Client: Which surface does this minibinder cover on the resolvase/invertase-type recombinase catalytic domain-containing protein from Mycobacteriaceae?

Target: MTCILGYAAASAVGQNLEGQLAALSAEGVDPRRVFTDRVSETADRARAGLYAMLSYARSGDTVIVVALDRLGRSTAEVTRTIADLTDRGLRLRALREGLDTGTATGRVVAGILRGLAELDLQPHREPS

Starting binder: SSSRRRGRRLSRREVERIVDRIVRDLLIYAGGRISPELQEIFDLGDELIDSVDDPDYARRYEEILTELKLKTLEYFELAARARQ

The predicted pose of the binder on its target:
């Protein structure tokens, strides 16, 4: 059985997390399966909600966000997160962009975003 | 020690392969039409490839890649609006 999960993130103090939650509810996401993050002074590491969702998620699950920019604070974070979702076998729907990686068009988009993530410099053990 | 965490950088050929795949897939997504926005993305891809040989590779490459990611994401949002 596959699950539908939601993710919402407020990137600034007072940003409308409540509106994101309402939009996810309107898409039929069970509120108990919505994961959230809020801005904090340690925002660089304050993505606990995202990581909790990834721990909960299983291959074949769907993740719904209101917009792709909820998946990271920078384009690098957004593309890495999308690549990670793809590598885990998760279907991503982003409502504002009309993206659904479960469709033929969406798979092309996911592949493009995966390619962008592949261009990141990769860790490697130093040859002595 | 500063070289440790950067890892082995991608070769020019490896970057070319990835960029060529991205360009091909973007053309498929766009139905073969090259808008000014899409052309800008292609130009950034070329700049990224060329930056691999730059003596200041890590900084130049990362700057260009950041812009490439931004423009590509903006393009998808634009394209989604046009399909509305």
């Amino acid at each position: 059985m596959t699950c539908i999960l939601g993710y919402a993130a407020a990137s600034a103090v007072g940003q409308n997390l409540e509106g994101q939650l309402a939009a996810l509810s309107a898409e039929g996401v069970d509120p108990r399966r919505v994961f959230t993050d809020r801005v904090s002074e340690t925002a660089d590491r304050a993505r606990a909600g995202l990581y909790a969702m990834l721990s909960y998620a299983r291959s074949g699950d769907t993740v719904i966000v209101v917009a792709l920019d909820r998946l990271g604070r920078s384009t690098a974070e957004v593309t890495r997160t999308i690549a990670d979702l793809t590598d885990r076998g998760l279907r991503l729907r982003a409502l504002r962009e009309g993206l659904d990686t479960g469709t033929a068009t969406g798979r092309v988009v996911a592949g493009i975003l995966r390619g962008l993530a592949e261009l990141d410099l990769q860790p490697h053990r130093e040859p002595s | 020690s500063s070289s440790r965490r950067r890892g082995r950088r991608l070769s020019r050929r490896e970057v070319e392969r990835i960029v060529d795949r991205i360009v091909r897939d973007l053309l498929i997504y766009a139905g073969g039409r090259i808008s000014p926005e899409l052309q800008e993305i292609f130009d950034l891809g070329d700049e990224l490839i060329d930056s691999v040989d730059d003596p200041d590779y890590a900084r130049r490459y990362e700057e260009i890649l950041t812009e490439l990611k931004l423009k590509t994401l903006e393009y998808f949002e634009l394209a989604a609006r046009a399909r509305q």

Consultant: A mostly helical, hydrophobic patch, including target Val109, Ile112, Leu116 and Leu119, with acidic residues at its edges. All structures and outcomes here are computed by a prediction model, so real binding may differ.

Client: With that binder as the template, what does Ser3→Arg + Asp25→Gln do?

Consultant: Ser3 has no stable contact; Asp25, in helix 1, lies against target Ile112. Predicted binding is about the same. Glutamine keeps that contact and adds target Gly111, so the charge seems dispensable.

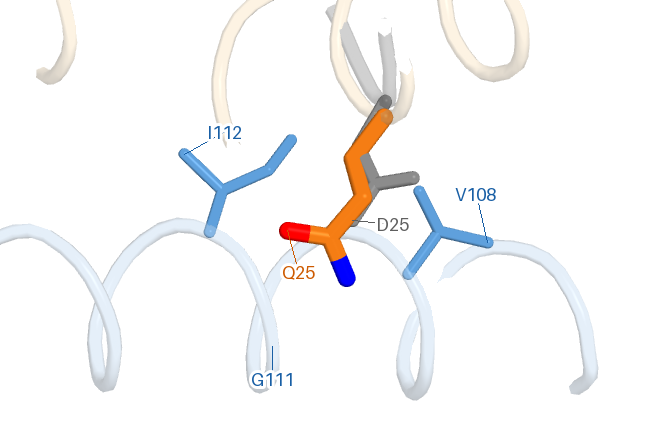
Asp25→Gln by target Val108, Gly111 and Ile112, with the old side chain gray, the new orange and target residues blue. The close-ups each come from a single predicted structure, whose polar contacts are dashed; the text goes by what most predictions agree on, which may be fewer bonds.

Client: And Arg6→Met + Arg21→Lys?

Consultant: Arg6 is off the interface, while Arg21 forms a salt bridge with target Glu118. The modelled interaction holds steady. Lysine loses the bridge, which apparently contributes little.

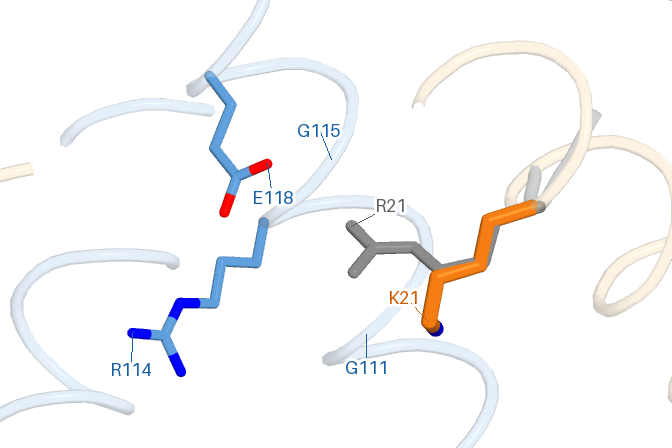
Arg21→Lys near target Arg114 and Glu118.

Client: What about Ser3→Arg + Lys69→Val?

Consultant: Lys69, in helix 3, touches target Thr79 and Leu116 and pairs with Asp120. There is no clear predicted change. Valine adds packing against target Thr75, perhaps offsetting the lost salt bridge.

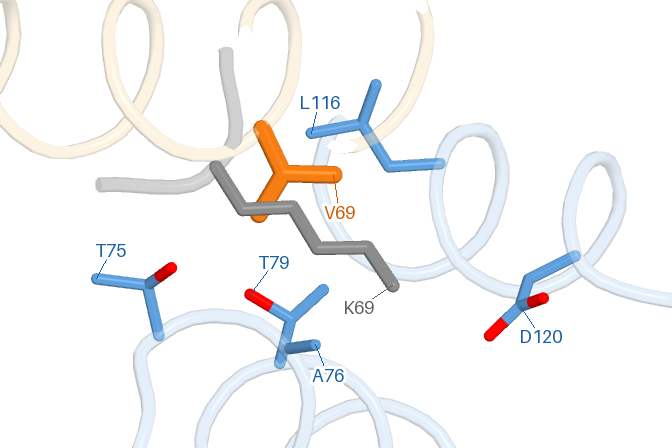
Lys69→Val among target Thr75, Thr79, Leu116 and Asp120.

Client: Arg6→Met + Val19→Ala?

Consultant: Val19, in helix 1, rests on target Leu119. This mutant is predicted to bind similarly. Alanine loses the contact, but other binder residues around that leucine probably compensate.

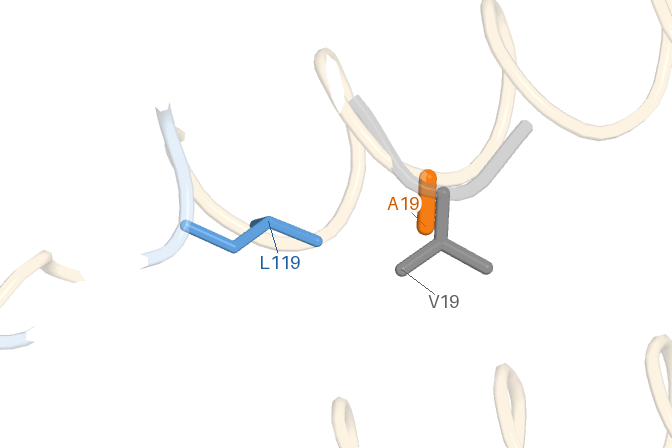
Val19→Ala beside target Leu119.

Client: Leu65→Tyr + Lys69→Val?

Consultant: Leu65, in helix 3, meets target Leu119, and Lys69 pairs with target Asp120. The modelled interface improves, and this becomes the template. Tyrosine spans target Leu116, Leu119 and Asp120 and hydrogen-bonds to the Leu116 backbone. Binder Leu78 also settles against target Leu68, Glu97 and Leu99. Since Val69 was neutral earlier, tyrosine is the likelier cause, though they may cooperate.

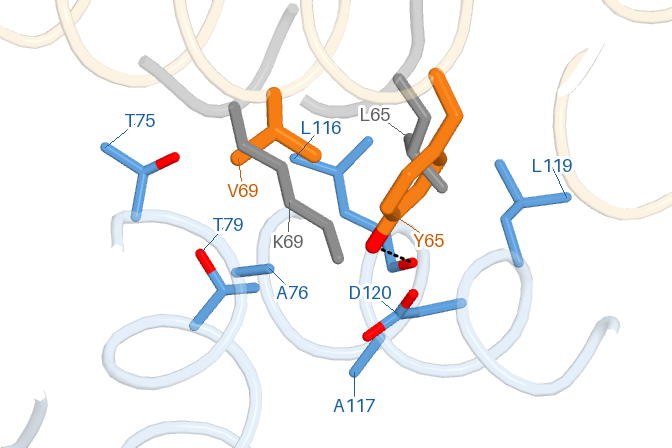
Leu65→Tyr + Lys69→Val facing target Thr75, Leu116, Leu119 and Asp120.

Client: How does Arg5→Lys + Leu73→Glu fare?

Consultant: Arg5 sits near target Arg125; Leu73, in helix 3, contacts target Thr75 and Leu113. The predicted loss is large. Glutamate only grazes that threonine, the binder shifts, and its Leu78 disengages. A charge probably suits this greasy site poorly.

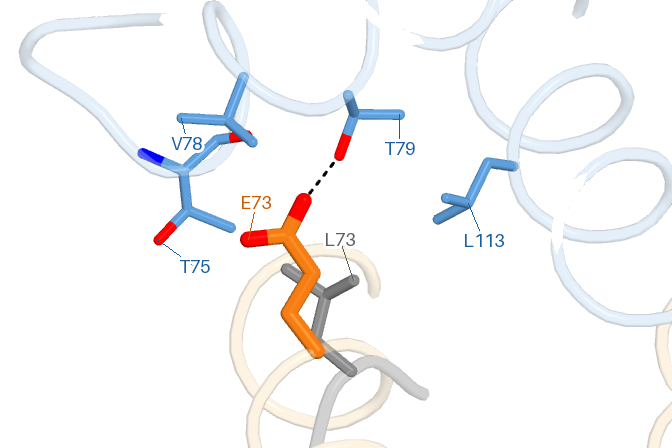
Leu73→Glu near target Thr75, Val78 and Leu113.

Client: Arg8→Ile + Leu73→Asn?

Consultant: Arg8 brushes target Gln122, and Leu73 touches target Thr75 and Leu113. The mutant is predicted to bind worse. Asparagine hydrogen-bonds to target Thr79 but loses Leu113, suggesting that a polar bond cannot replace this packing.

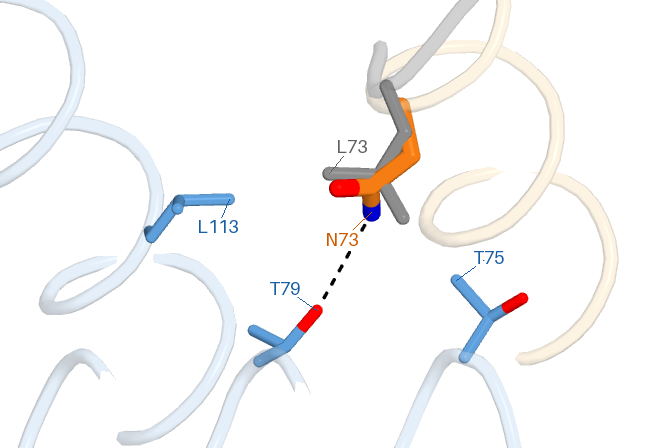
Leu73→Asn with target Thr75, Thr79 and Leu113.

Client: Glu62→Gln + Leu78→Met?

Consultant: Glu62 has no lasting contact; Leu78, in the loop after helix 3, covers target Leu68, Glu97 and Leu99. The modelled interaction gets weaker. Gln62 skims target Leu121, methionine finds no stable partner, and the binder moves. Leucine's branched shape may fit better.

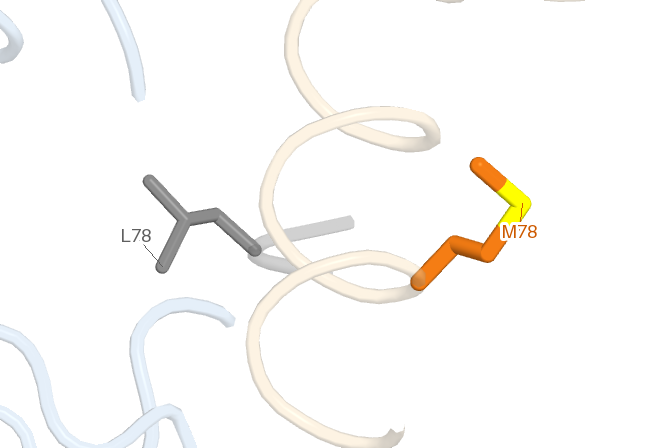
Leu78→Met, with the old binder laid onto the new pose and no target residue close enough to draw.

Client: Arg9→Gln + Leu10→Gln?

Consultant: Both are loop residues: Arg9 grazes target Gln122, and Leu10 lies on target Leu119 and Gln122. Predicted binding hardly changes. Neither glutamine holds a contact, so this packing looks optional.

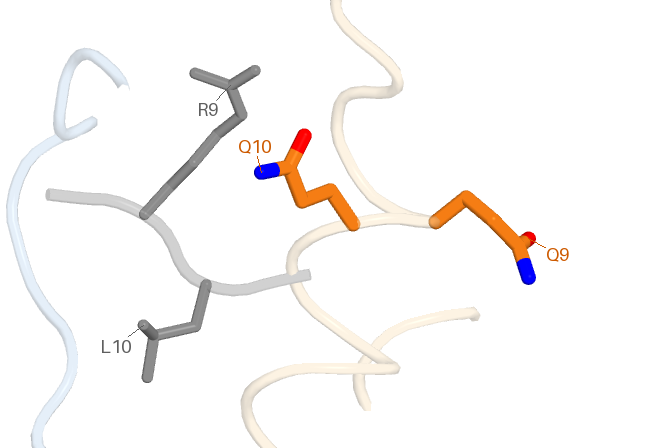
Arg9→Gln + Leu10→Gln, with the old binder laid onto the new pose and no target residue within drawing range.

Client: What happens with Val19→Ser + Tyr61→Ile?

Consultant: Val19 touches target Leu119, whose backbone hydrogen-bonds to binder Tyr61 in helix 3. The modelled interface deteriorates sharply. Serine loses contact, isoleucine meets target Leu121 without the bond, and the pose changes. The earlier tolerance of Ala19 points toward the missing tyrosine, although serine's polarity could also hurt.

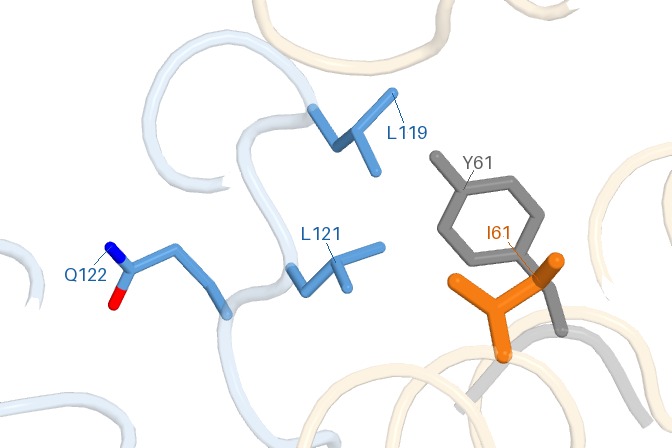
Tyr61→Ile near target Leu119, Leu121 and Gln122.

Client: Tyr29→Phe + Tyr65→Phe?

Consultant: Tyr29, in helix 1, contacts target Thr105 and Val108; Tyr65 bonds to the backbone of target Leu116. This mutant is predicted to bind far more weakly. Phe29 trades target Val108 for Val109, while Phe65 keeps its packing but cannot form the bond. That bond plausibly matters, but both hydroxyls disappear together.

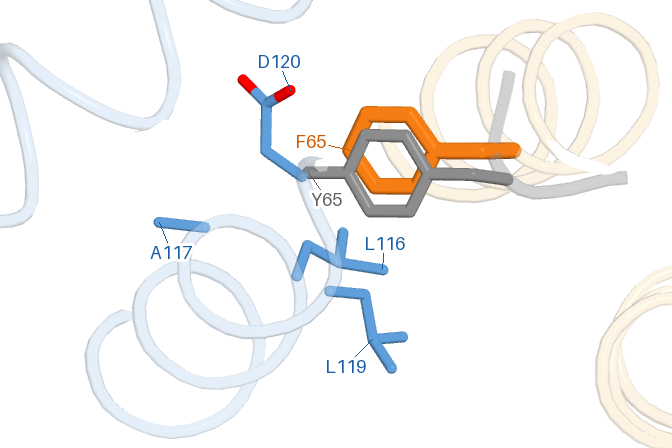
Tyr65→Phe against target Leu116, Leu119 and Asp120.

Client: Glu62→Asp + Phe76→Val?

Consultant: In helix 3, Glu62 is off the interface and Phe76 covers target Val109 and Ile112. A predicted loss follows. Valine reaches only target Val109, and binder Leu78 detaches, so the ring's bulk is probably useful.

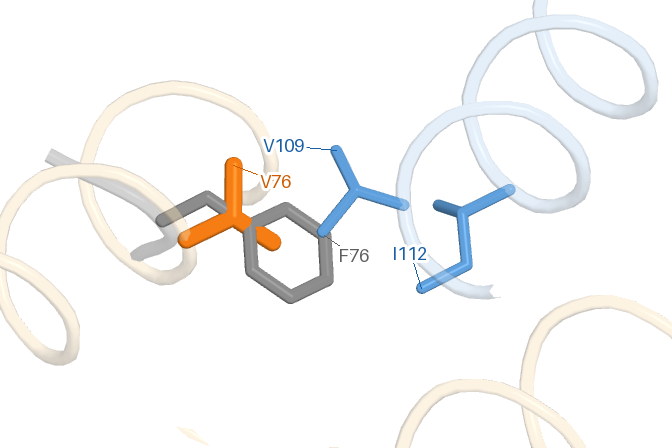
Phe76→Val beside target Val109 and Ile112.

Client: Ser2→Leu + Leu73→Phe?

Consultant: Ser2 has no regular partner; Leu73 meets target Thr75 and Leu113. The mutant is predicted to bind more tightly and becomes the template. Phenylalanine keeps both contacts and adds target Val78, while Leu2 stays free. Fuller hydrophobic packing is the likely reason.

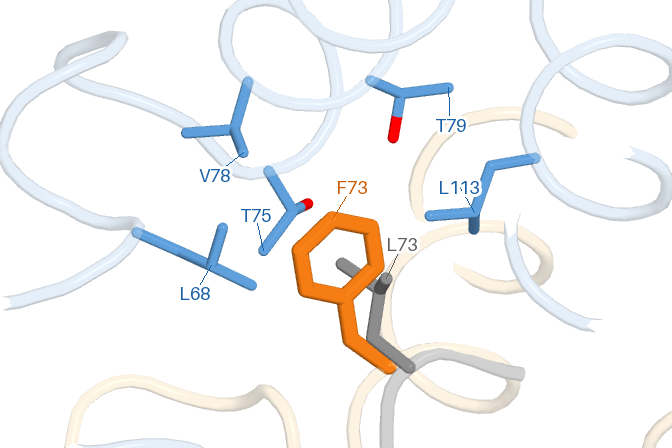
Leu73→Phe among target Thr75, Val78 and Leu113.

Client: How about Leu10→Ile + Ile22→Leu?

Consultant: Leu10 touches target Leu119 and Leu121; Ile22, in helix 1, sits over target Gly115 and Leu116. The modelled interaction gets much weaker. Ile10 merely brushes target Gln122, Leu22 adds target Ile112, and the binder shifts. Altered branching may disturb the fit, but neither replacement is isolated.

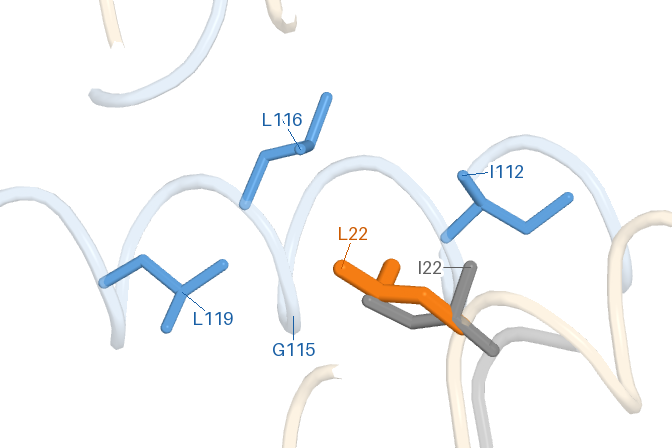
Ile22→Leu by target Ile112, Gly115 and Leu116.

Client: Leu26→Asp + Arg81→Gln?

Consultant: Leu26, in helix 1, leans on target Ile112, while Arg81 has no steady partner. The predicted loss is severe. No reliable pose emerges, so the new contacts are unknown, though burying a carboxylate against isoleucine would probably be costly.

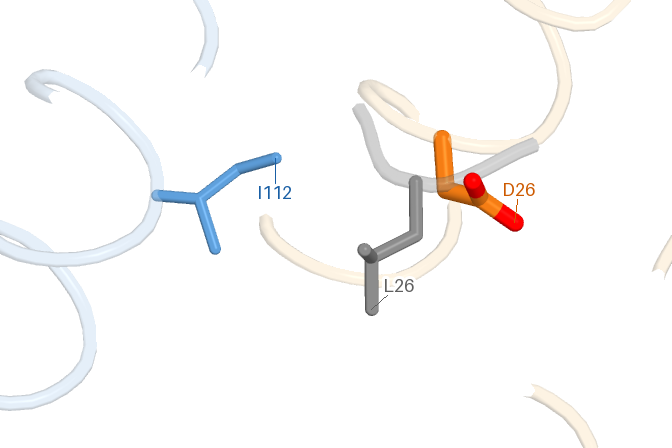
Leu26→Asp near target Ile112, with the mutant laid onto the template's pose.

Client: Arg5→Asp + Leu78→Asn?

Consultant: Arg5 is now off the interface, and Leu78 contacts target Leu68 and Glu97. The modelled interface deteriorates greatly. Asp5 grazes target Arg125, and asparagine holds no contact, which suggests the loop needs a hydrophobic anchor.

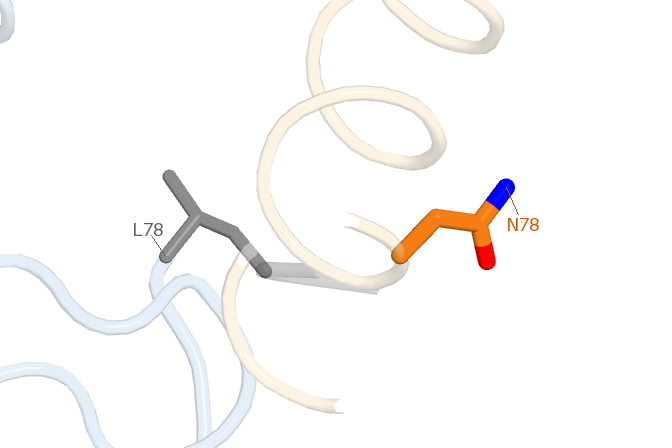
Leu78→Asn, with the old binder laid onto the new pose and no target residue near enough to show.

Client: Ile22→Tyr + Leu26→Ile?

Consultant: Ile22 covers target Gly115 and Leu116, and Leu26 meets target Ile112. Predicted binding stays about level. Tyrosine lies on target Ile112 and Leu116, perhaps making up for the faint contact of binder Ile26. Position 22 can evidently accept a larger residue.

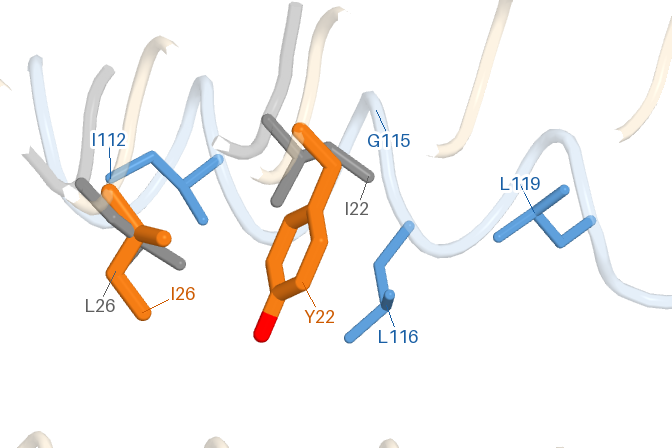
Ile22→Tyr + Leu26→Ile facing target Ile112, Gly115 and Leu116.

Client: Arg6→Lys + Ile18→Lys?

Consultant: Arg6 is free; Ile18, in helix 1, touches target Gly115, Glu118 and Leu119. The modelled interaction is essentially unchanged. Lys18 still packs against the latter two and forms a salt bridge with the glutamate, possibly balancing the lost glycine contact.

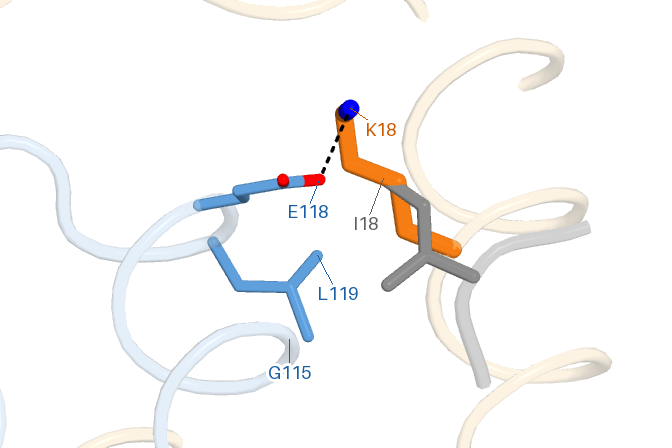
Ile18→Lys with target Gly115, Glu118 and Leu119.

Client: Leu10→Arg + Phe73→Val?

Consultant: Leu10 rests on target Leu119 and Leu121, and Phe73 on target Thr75, Val78 and Leu113. The mutant is predicted to bind much worse. Arginine keeps the loop's packing and bonds to the backbone of target Glu118, but valine retains only target Thr75. Underfilling that site is the likelier cause.

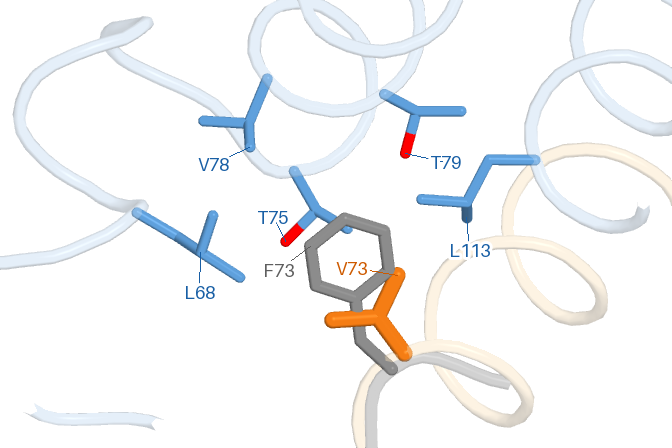
Phe73→Val near target Thr75, Val78 and Leu113.

Client: Which design comes out best overall?

Consultant: The template carrying Ser2→Leu + Leu65→Tyr + Lys69→Val + Leu73→Phe, predicted to bind far better than the start: SLSRRRGRRLSRREVERIVDRIVRDLLIYAGGRISPELQEIFDLGDELIDSVDDPDYARRYEEIYTELVLKTFEYFELAARARQ

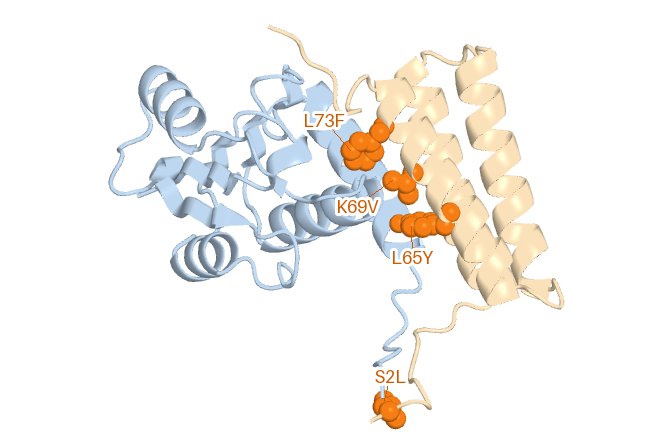
The final complex, target pale blue and binder pale orange, with side chains that differ from the start as orange spheres.

Client: So what does this target want from a binder?

Consultant: The predictions favor hydrophobic coverage from helices 1 and 3: phenylalanine at binder position 73 against target Val78 and Leu113, a bulky residue at 76, and nonpolar packing from 22 and 26, with leucine anchoring the loop at 78. They also favor tyrosines at 61 and 65, bonding to the backbone of target Leu119 and Leu116 respectively. Binder positions 18, 21, 25 and 69 look more forgiving, and salt bridges seem secondary.

They disfavor small or polar residues at 73, an acid at 26, shrinking 76, methionine or asparagine at 78, and removing the interface tyrosines' hydroxyls. Because the replacements come in pairs, each preference remains an inference.